# Antibody recognition of a YcfA-like protein

The target is a small bacterial YcfA-like protein. Its site combines a hydrophobic helical patch with acidic residues on nearby loops and a strand.

Target sequence: MTKIDKLIARLLAKPKDLTFDELVAIFKSFGFEVGNKGKTSGSRVEFYSEELDISFYTHKPHPSSIVKSYVIKEVIVFLKEKELL

The binder is an antibody Fv with heavy (HC) and light (LC) chains, each numbered sequentially.

Starting sequences: VH: DVQLQESGPSLVKPSQTLSLTCSVTGDSLTSKVNSWIRKFPGNRLEYMGYVYGEVVRYYNPSLKSRISITRDTSKNQYYLDLNSVTTEDTATYYCANGLPGYWGQGTLVTVSA VL: DIVLTQSPATLSVTPGNSVSLSCRASQSVSNKLHWYQQKSHESPRLLIKYASTLESGIPSRFRGRGRGTRFRLSINSVETEDFGMYFCQQTSKLPFTFGGGTKLEIK

Predicted starting complex, target first:
């Protein structure tokens, strides 16, 4: 079982301690790139796949690095809806 | 400039596994969707599936448990395995890089006893 | 599955004249409709991506338009090298699907 496989399994378990860096690694394993949107939104983040022409938008967690539970649920829904899971 | 070449047997017997290789030059396998498509006699095209990123695989439900698409990034190659073939799997098989993108020349595979 | 219906099935044209090819989708594909050309014994060649974006290296006489369920490929002043098959493909919903093609032939 690879490092990425374990990380995806963690995501699906809906953990309370998933870090933003772990979320970035998950999206990258699905072929997504990450970018930050504008100064006004500061923390706004886009995960996008140019090849599939799809995006997921969220915000960096602040002040902690821990991703909020509702974001994890939204990520899982997104990945399933796009048939990536 | 991306170039693709399909290779493998041109004749396969029913119930066997059809195995094809796509060799890609001019682009990385992991940055693009890498597809298999087939054209049946009569010009109907079917999208078979793809590999993308580190973990993403898609297989057309019409092929469900019969199809496997794998890759070897060190050789810049990806592969099609189609199990339990019948004469209905006779087609020209294409690999493609990008969605939409560039296709190989295609290879005719005939399934015949 | 999204069905793409191309018309006409065959289009005969004298070089120098202009033509328009149709692709209709059974449900909306937004702008995720692409056009390919395939000549005898050649690989399919991408002409237009995302309904209207001309692929690099494709002559400007090719033009795509449409959104949703109705799409057209236009060829202004057809040249002898343009004869062959033309296919549309949708990449909006899996499984991705193709049209049945339009054969462009010399009149």
């Amino acid at each position: 079982m690879t490092k990425i496989d374990k990380l995806i399994a963690r995501l699906l378990a809906k953990p309370k301690d998933l870090t933003f860096d772990e979320l970035v690694a998950i999206f990258k394993s699905f072929g997504f790139e990450v970018g930050n949107k504008g100064k006004t939104s500061g923390s706004r983040v886009e995960f996008y796949s140019e090849e599939l022409d799809i995006s997921f938008y969220t915000h960096k967690p602040h002040p902690s690095s821990i991703v909020k539970s509702y974001v994890i649920k939204e990520v899982i829904v997104f990945l399933k809806e796009k048939e990536l899971l | 400039d991306v170039q693709l070449q399909e290779s493998g047997p041109s004749l396969v017997k029913p119930s066997q596994t059809l195995s094809l290789t796509c060799s890609v030059t001019g682009d990385s396998l992991t940055s693009k969707v890498n597809s298999w498509i087939r054209k049946f006699p009569g010009n109907r095209l079917e999208y078979m599936g793809y590999v993308y990123g580190e973990v993403v695989r898609y297989y057309n439900p019409s092929l469900k448990s019969r199809i496997s698409i794998t890759r070897d990034t060190s050789k810049n190659q990806y592969y099609l395995d189609l199990n339990s073939v019948t004469t209905e799997d006779t087609a020209t098989y294409y690999c493609a890089n990008g969605l939409p993108g560039y296709w190989g020349q295609g290879t005719l595979v005939t399934v015949s006893a | 599955d999204i069905v793409l219906t191309q018309s006409p099935a065959t289009l005969s044209v004298t070089p120098g004249n202009s033509v328009s090819l149709s692709c209709r989708a059974s449900q909306s594909v937004s702008n995720k409709l692409h056009w390919y050309q395939q000549k005898s014994h050649e690989s399919p060649r991408l002409l237009i991506k995302y309904a209207s974006t001309l692929e690099s290296g494709i002559p400007s006489r090719f033009r795509g338009r449409g959104r949703g369920t109705r799409f057209r490929l236009s060829i202004n002043s057809v040249e002898t090298e343009d004869f062959g098959m033309y296919f549309c493909q949708q990449t909006s919903k899996l499984p991705f699907t193709f049209g049945g093609g339009t054969k462009l032939e010399i009149k």

Initially, CDR-H2 covers the patch around target Phe30, CDR-H1 and CDR-H3 meet target Glu51, and the LC reaches target Asp53 and Glu83. All structures and binding changes here are computed by a model, not measured. Each variant is compared with the parent sequence, the best design so far, and its swaps are carried forward only where stated.

## The heavy-chain loops

HC valine 55 to alanine gives far lower predicted affinity. This CDR-H2 valine rests against target Ile8, Ser29 and Phe30 and shares a backbone hydrogen bond with Ser29. The variant cannot be placed reliably, perhaps because a lone methyl group covers too little of the patch.

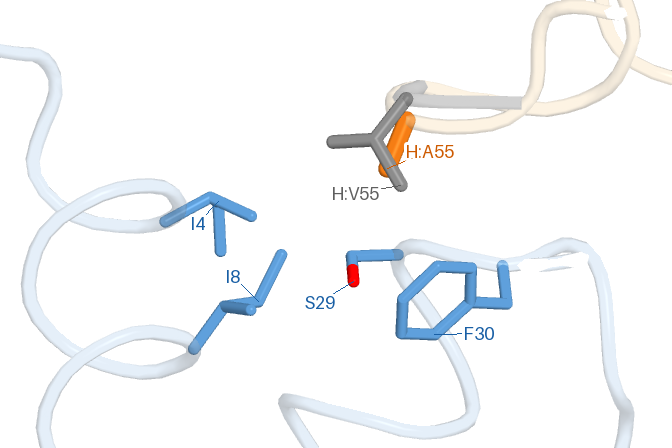
HC valine 55 (gray) to alanine (orange), with target Ile4, Ile8, Ser29 and Phe30 (blue). Dashes in these pictures mark polar contacts in a single prediction; some don't hold up in repeat predictions, and the text doesn't count them.

HC glycine 53 to serine with HC leucine 99 to alanine ranks far lower. The CDR-H2 glycine skims target Ser29 and Gly31, while the CDR-H3 leucine's backbone hydrogen-bonds to target Glu51. No dependable binding geometry emerges, and the two effects cannot be separated.

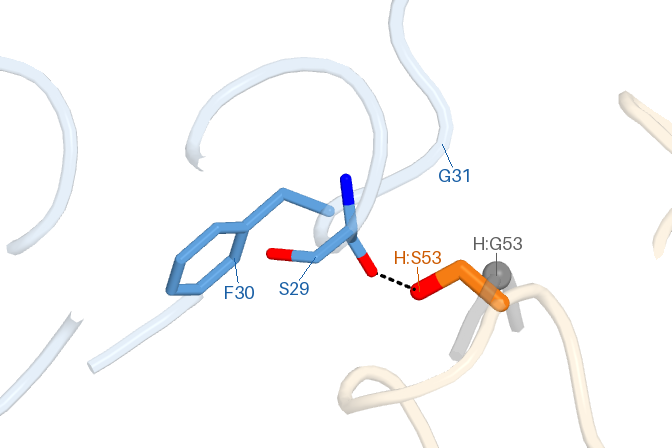
HC glycine 53 to serine, beside target Ser29, Phe30 and Gly31.

## The acidic residues and their neighbours

HC leucine 99 to phenylalanine with LC lysine 32 to asparagine is predicted to diminish binding. Phenylalanine keeps the backbone bond to target Glu51, but asparagine loses the CDR-L1 lysine's salt bridge, hydrogen bond and packing with target Asp53. Either swap could be responsible.

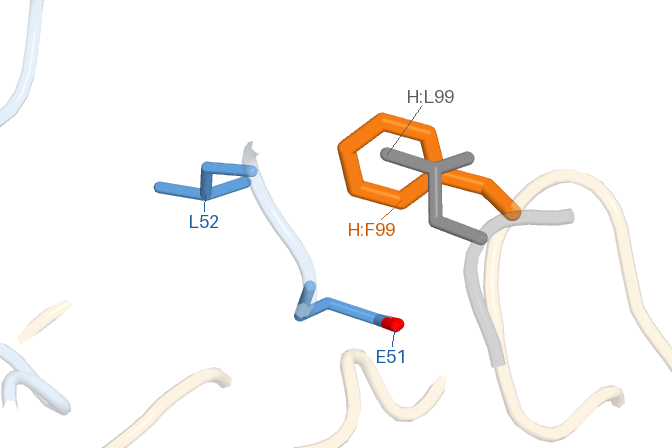
HC leucine 99 to phenylalanine, near target Glu51 and Leu52.

LC tyrosine 50 to arginine with LC leucine 94 to alanine ranks higher, and both enter the parent sequence. The old side chains, in CDR-L2 and CDR-L3, lie against target Asp53 and Glu83 respectively, whereas the new ones only graze them. Arginine's charge may suit this acidic surface, but neither swap is tested alone.

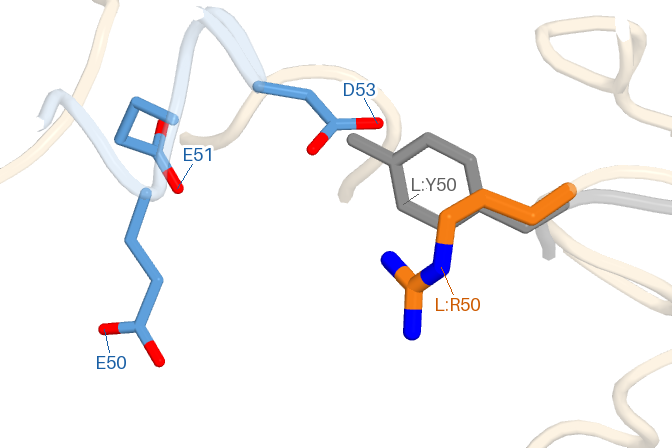
LC tyrosine 50 to arginine, with target Glu50, Glu51 and Asp53.

With HC glutamate 54 to leucine and HC glycine 98 to valine, the Fv is expected to be a much weaker binder. The CDR-H2 glutamate pairs backbone to backbone with target Ser29, and the CDR-H3 glycine just reaches target Glu51. The variant's placement is uncertain, leaving the cause unresolved.

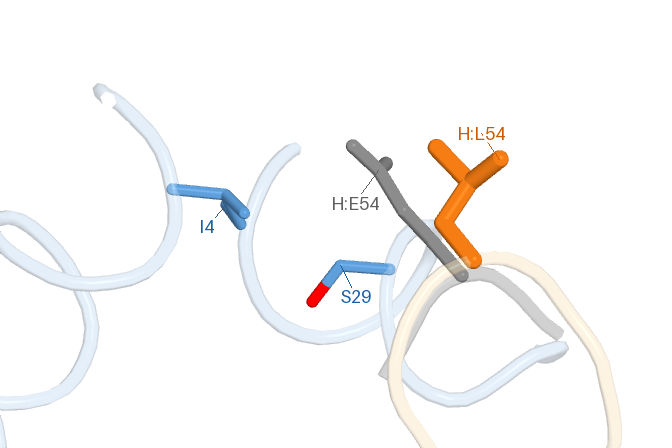
HC glutamate 54 to leucine, overlaid on the parent's pose beside target Ile4 and Ser29.

HC glycine 98 to leucine is predicted to be severely damaging. Its backbone gains a hydrogen bond to target Glu51, but HC Leu99 loses its own, and HC Tyr52 no longer leans on that glutamate. The loop probably needs glycine's small size or backbone freedom.

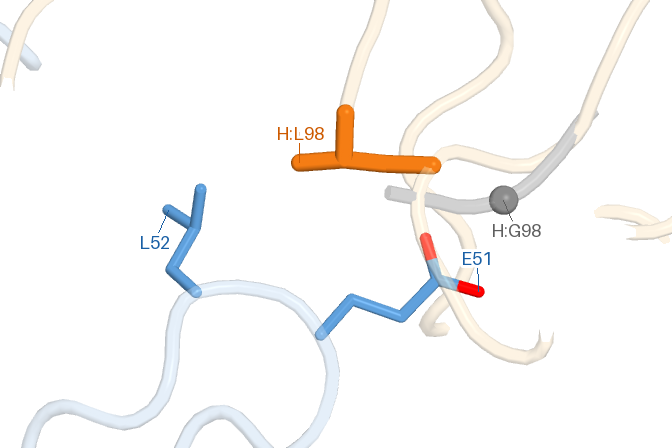
HC glycine 98 to leucine, near target Glu51 and Leu52.

LC alanine 94 to asparagine is predicted to boost binding and joins the parent sequence. A glancing contact with target Glu83 becomes packing and a hydrogen bond, plausibly because an amide can donate to a carboxylate. LC Lys32 also gains a bond to the backbone of target Leu52.

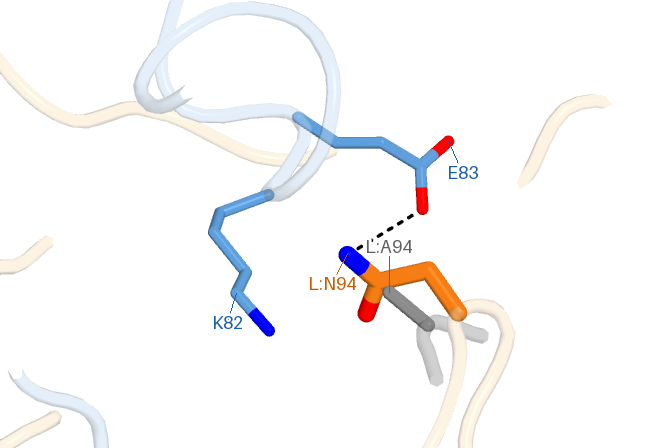
LC alanine 94 to asparagine, beside target Lys82 and Glu83.

## CDR-H2 and the helical patch

HC tyrosine 52 to glutamate ranks far lower. Tyrosine nestles among target Gly31, Ser49, Glu51 and Leu52, hydrogen-bonding to Ser49 and the Gly31 backbone. The variant has no reliable pose, and likely suffers from both losing the ring and bringing negative charge near target Glu51.

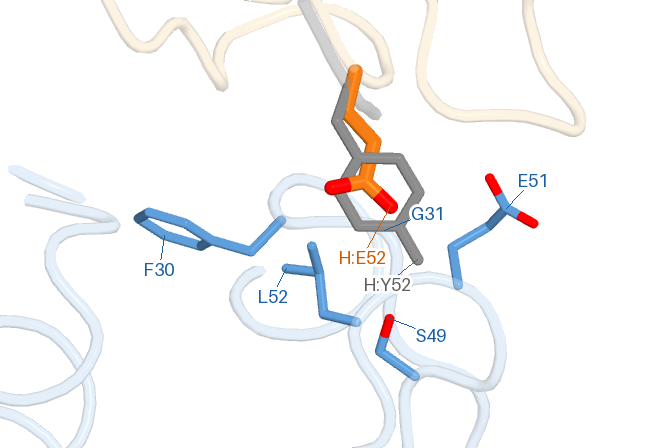
HC tyrosine 52 to glutamate, overlaid on the parent's pose with target Gly31, Ser49, Glu51 and Leu52.

For HC tyrosine 52 to histidine, predicted affinity is lower. The smaller ring still meets target Gly31, Glu51 and Leu52 but makes neither hydrogen bond. This milder loss suggests that ring packing and polar reach both contribute.

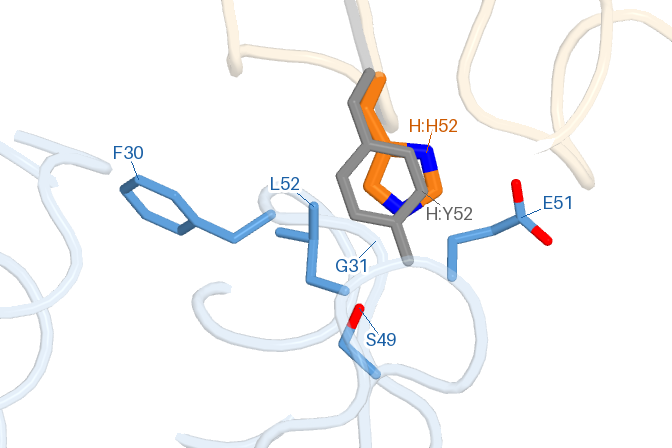
HC tyrosine 52 to histidine, among target Gly31, Ser49, Glu51 and Leu52.

HC valine 55 to aspartate is predicted to diminish binding sharply. No trustworthy complex results, and burying a carboxylate where valine met target Ile8 and Phe30 is probably costly. Together with alanine, this points to a need for nonpolar bulk.

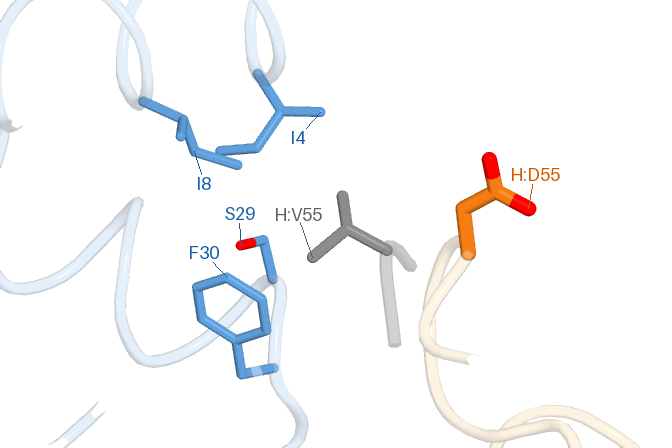
HC valine 55 to aspartate, with target Ile4, Ile8, Ser29 and Phe30.

## CDR-H1 and the light-chain rim

HC valine 33 to isoleucine is predicted to be tolerated, with no clear gain. It preserves the backbone hydrogen bond and packing with target Glu51 and also reaches target Leu52. The backbone bond, available to either residue, may matter more than the added surface.

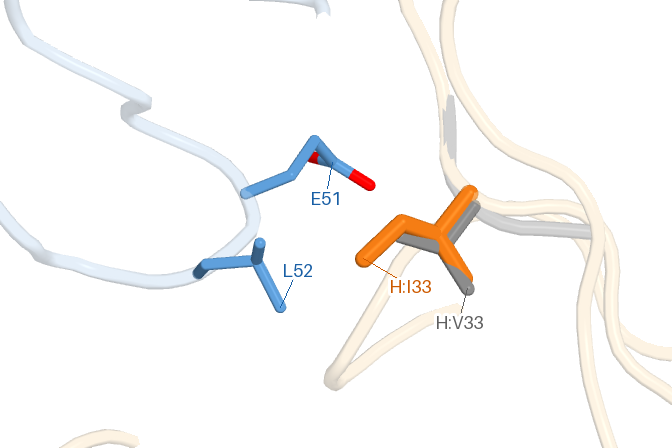
HC valine 33 to isoleucine, beside target Glu51 and Leu52.

LC asparagine 31 to aspartate ranks about level with the parent sequence. A faint CDR-L1 contact with target Asp53 becomes a close approach of like charges, and LC Lys32 loses its bond to target Leu52. Water at the rim may soften the repulsion.

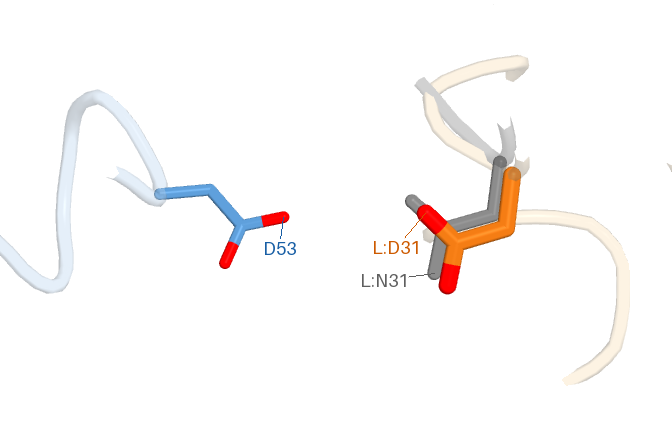
LC asparagine 31 to aspartate, near target Asp53.

HC asparagine 34 to serine is predicted to be advantageous and is carried forward. Neither residue has a stable contact with the target, so the effect appears indirect, perhaps through the shape of CDR-H1. Nearby HC Lys32 gains a salt bridge to target Glu51. Meanwhile, LC Asn94 bonds to target Glu83 through its backbone instead of its side chain, and LC Lys32 loses its hydrogen bond and packing with target Asp53.

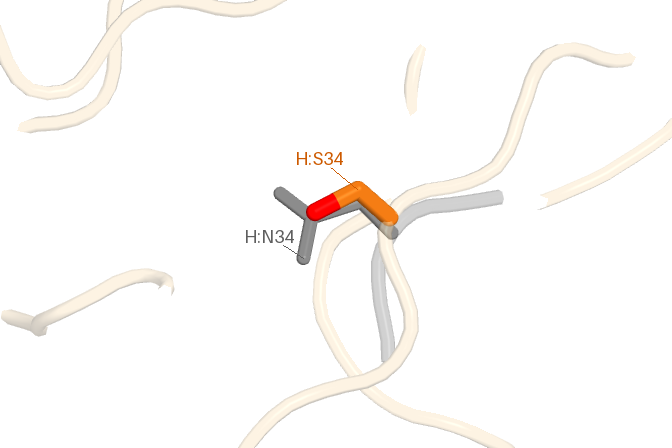
HC asparagine 34 to serine, with no target residue close enough to draw.

LC serine 92 to aspartate leaves predicted affinity essentially unchanged. Both residues merely brush target Glu83, suggesting that this CDR-L3 position is too peripheral for the charge to matter.

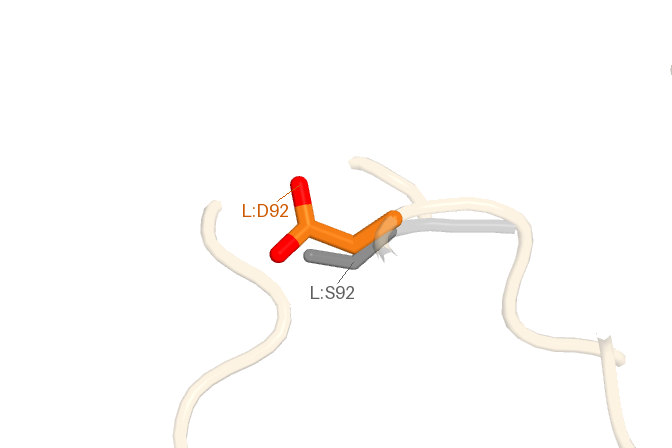
LC serine 92 to aspartate, with no target residue within drawing range.

## Around target Glu51 and Leu52

HC tyrosine 52 to lysine gives much lower predicted affinity. Lysine keeps the hydrogen bonds to target Gly31 and Ser49 and trades packing on target Glu51 for a salt bridge, while HC Lys32 loses its own bridge there. The new ion pair seems only to displace an existing one, at the price of the ring.

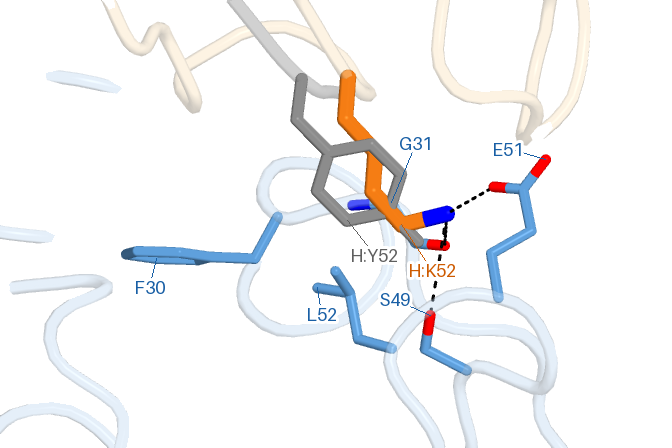
HC tyrosine 52 to lysine, among target Gly31, Ser49, Glu51 and Leu52.

HC serine 31 to asparagine with HC leucine 99 to histidine ranks lower. The CDR-H1 asparagine remains marginal, near target Glu33 and Glu51. Histidine keeps the backbone bond to target Glu51 and adds packing there and on target Leu52. These contacts do not explain the decline.

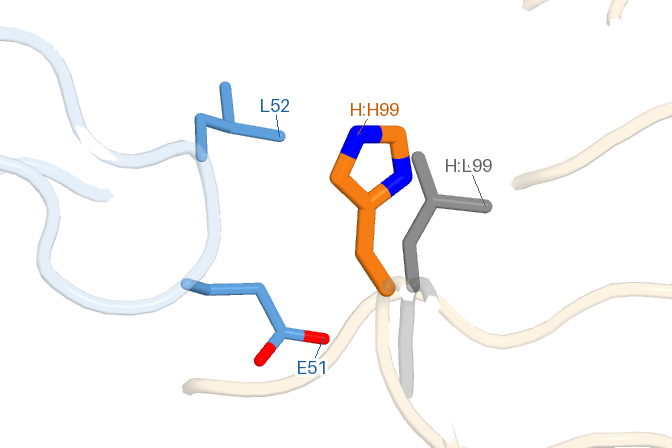
HC leucine 99 to histidine, beside target Glu51 and Leu52.

HC leucine 99 to phenylalanine, now alone, is expected to make a weaker binder. It too retains the backbone bond and presses against target Glu51 and Leu52. The contacts show no obvious fault, though a rigid ring may fit this loop less well than leucine.

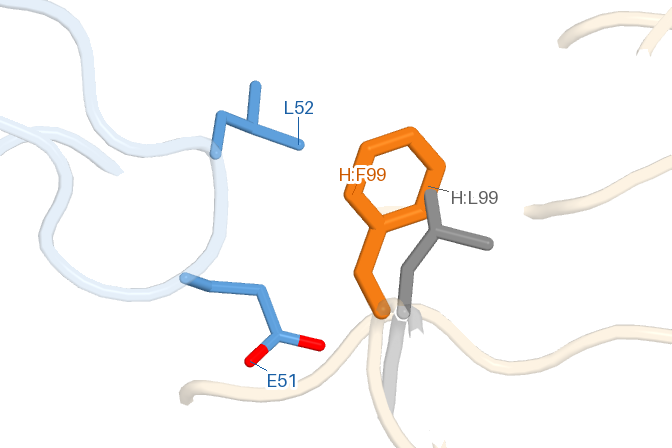
HC leucine 99 to phenylalanine, with target Glu51 and Leu52.

## The whole interface

The best design combines HC asparagine 34 to serine, LC tyrosine 50 to arginine and LC leucine 94 to asparagine. It ranks far higher than the start, and its interface is predicted with confidence.

Final sequences: VH: DVQLQESGPSLVKPSQTLSLTCSVTGDSLTSKVSSWIRKFPGNRLEYMGYVYGEVVRYYNPSLKSRISITRDTSKNQYYLDLNSVTTEDTATYYCANGLPGYWGQGTLVTVSA VL: DIVLTQSPATLSVTPGNSVSLSCRASQSVSNKLHWYQQKSHESPRLLIKRASTLESGIPSRFRGRGRGTRFRLSINSVETEDFGMYFCQQTSKNPFTFGGGTKLEIK

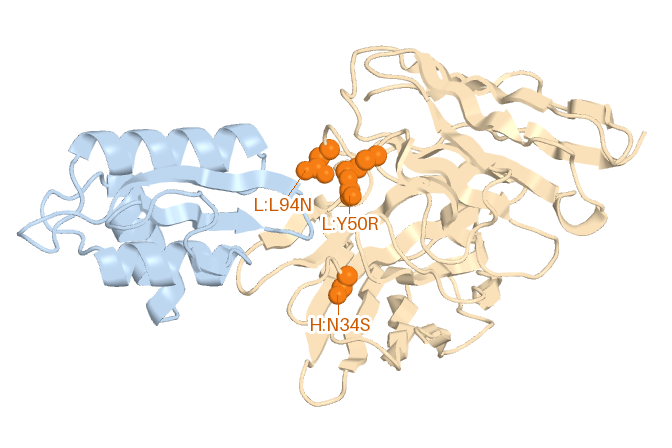
The final complex, with the target pale blue, the binder pale orange and the changed side chains as orange spheres.

The predictions favor a CDR-H2 with tyrosine at HC 52, supplying both ring packing and hydrogen bonds, and nonpolar valine at HC 55 against target Ile8 and Phe30. Target Glu51 is best held by the backbones of HC 33 (valine or isoleucine) and HC Leu99 and by a salt bridge from HC Lys32, with glycine at HC 98 and serine at HC 34 in support.

Along the acidic rim, they favor polar asparagine at LC 94 facing target Glu83. The best model also sets LC Arg50 against target Asp53 and pairs LC Lys93 with target Glu83, though neither contribution is isolated. The changes to avoid are charge or a smaller ring at HC 52, a small or acidic residue at HC 55, bulk at HC 98 and an aromatic ring at HC 99, even where the model shows added contacts.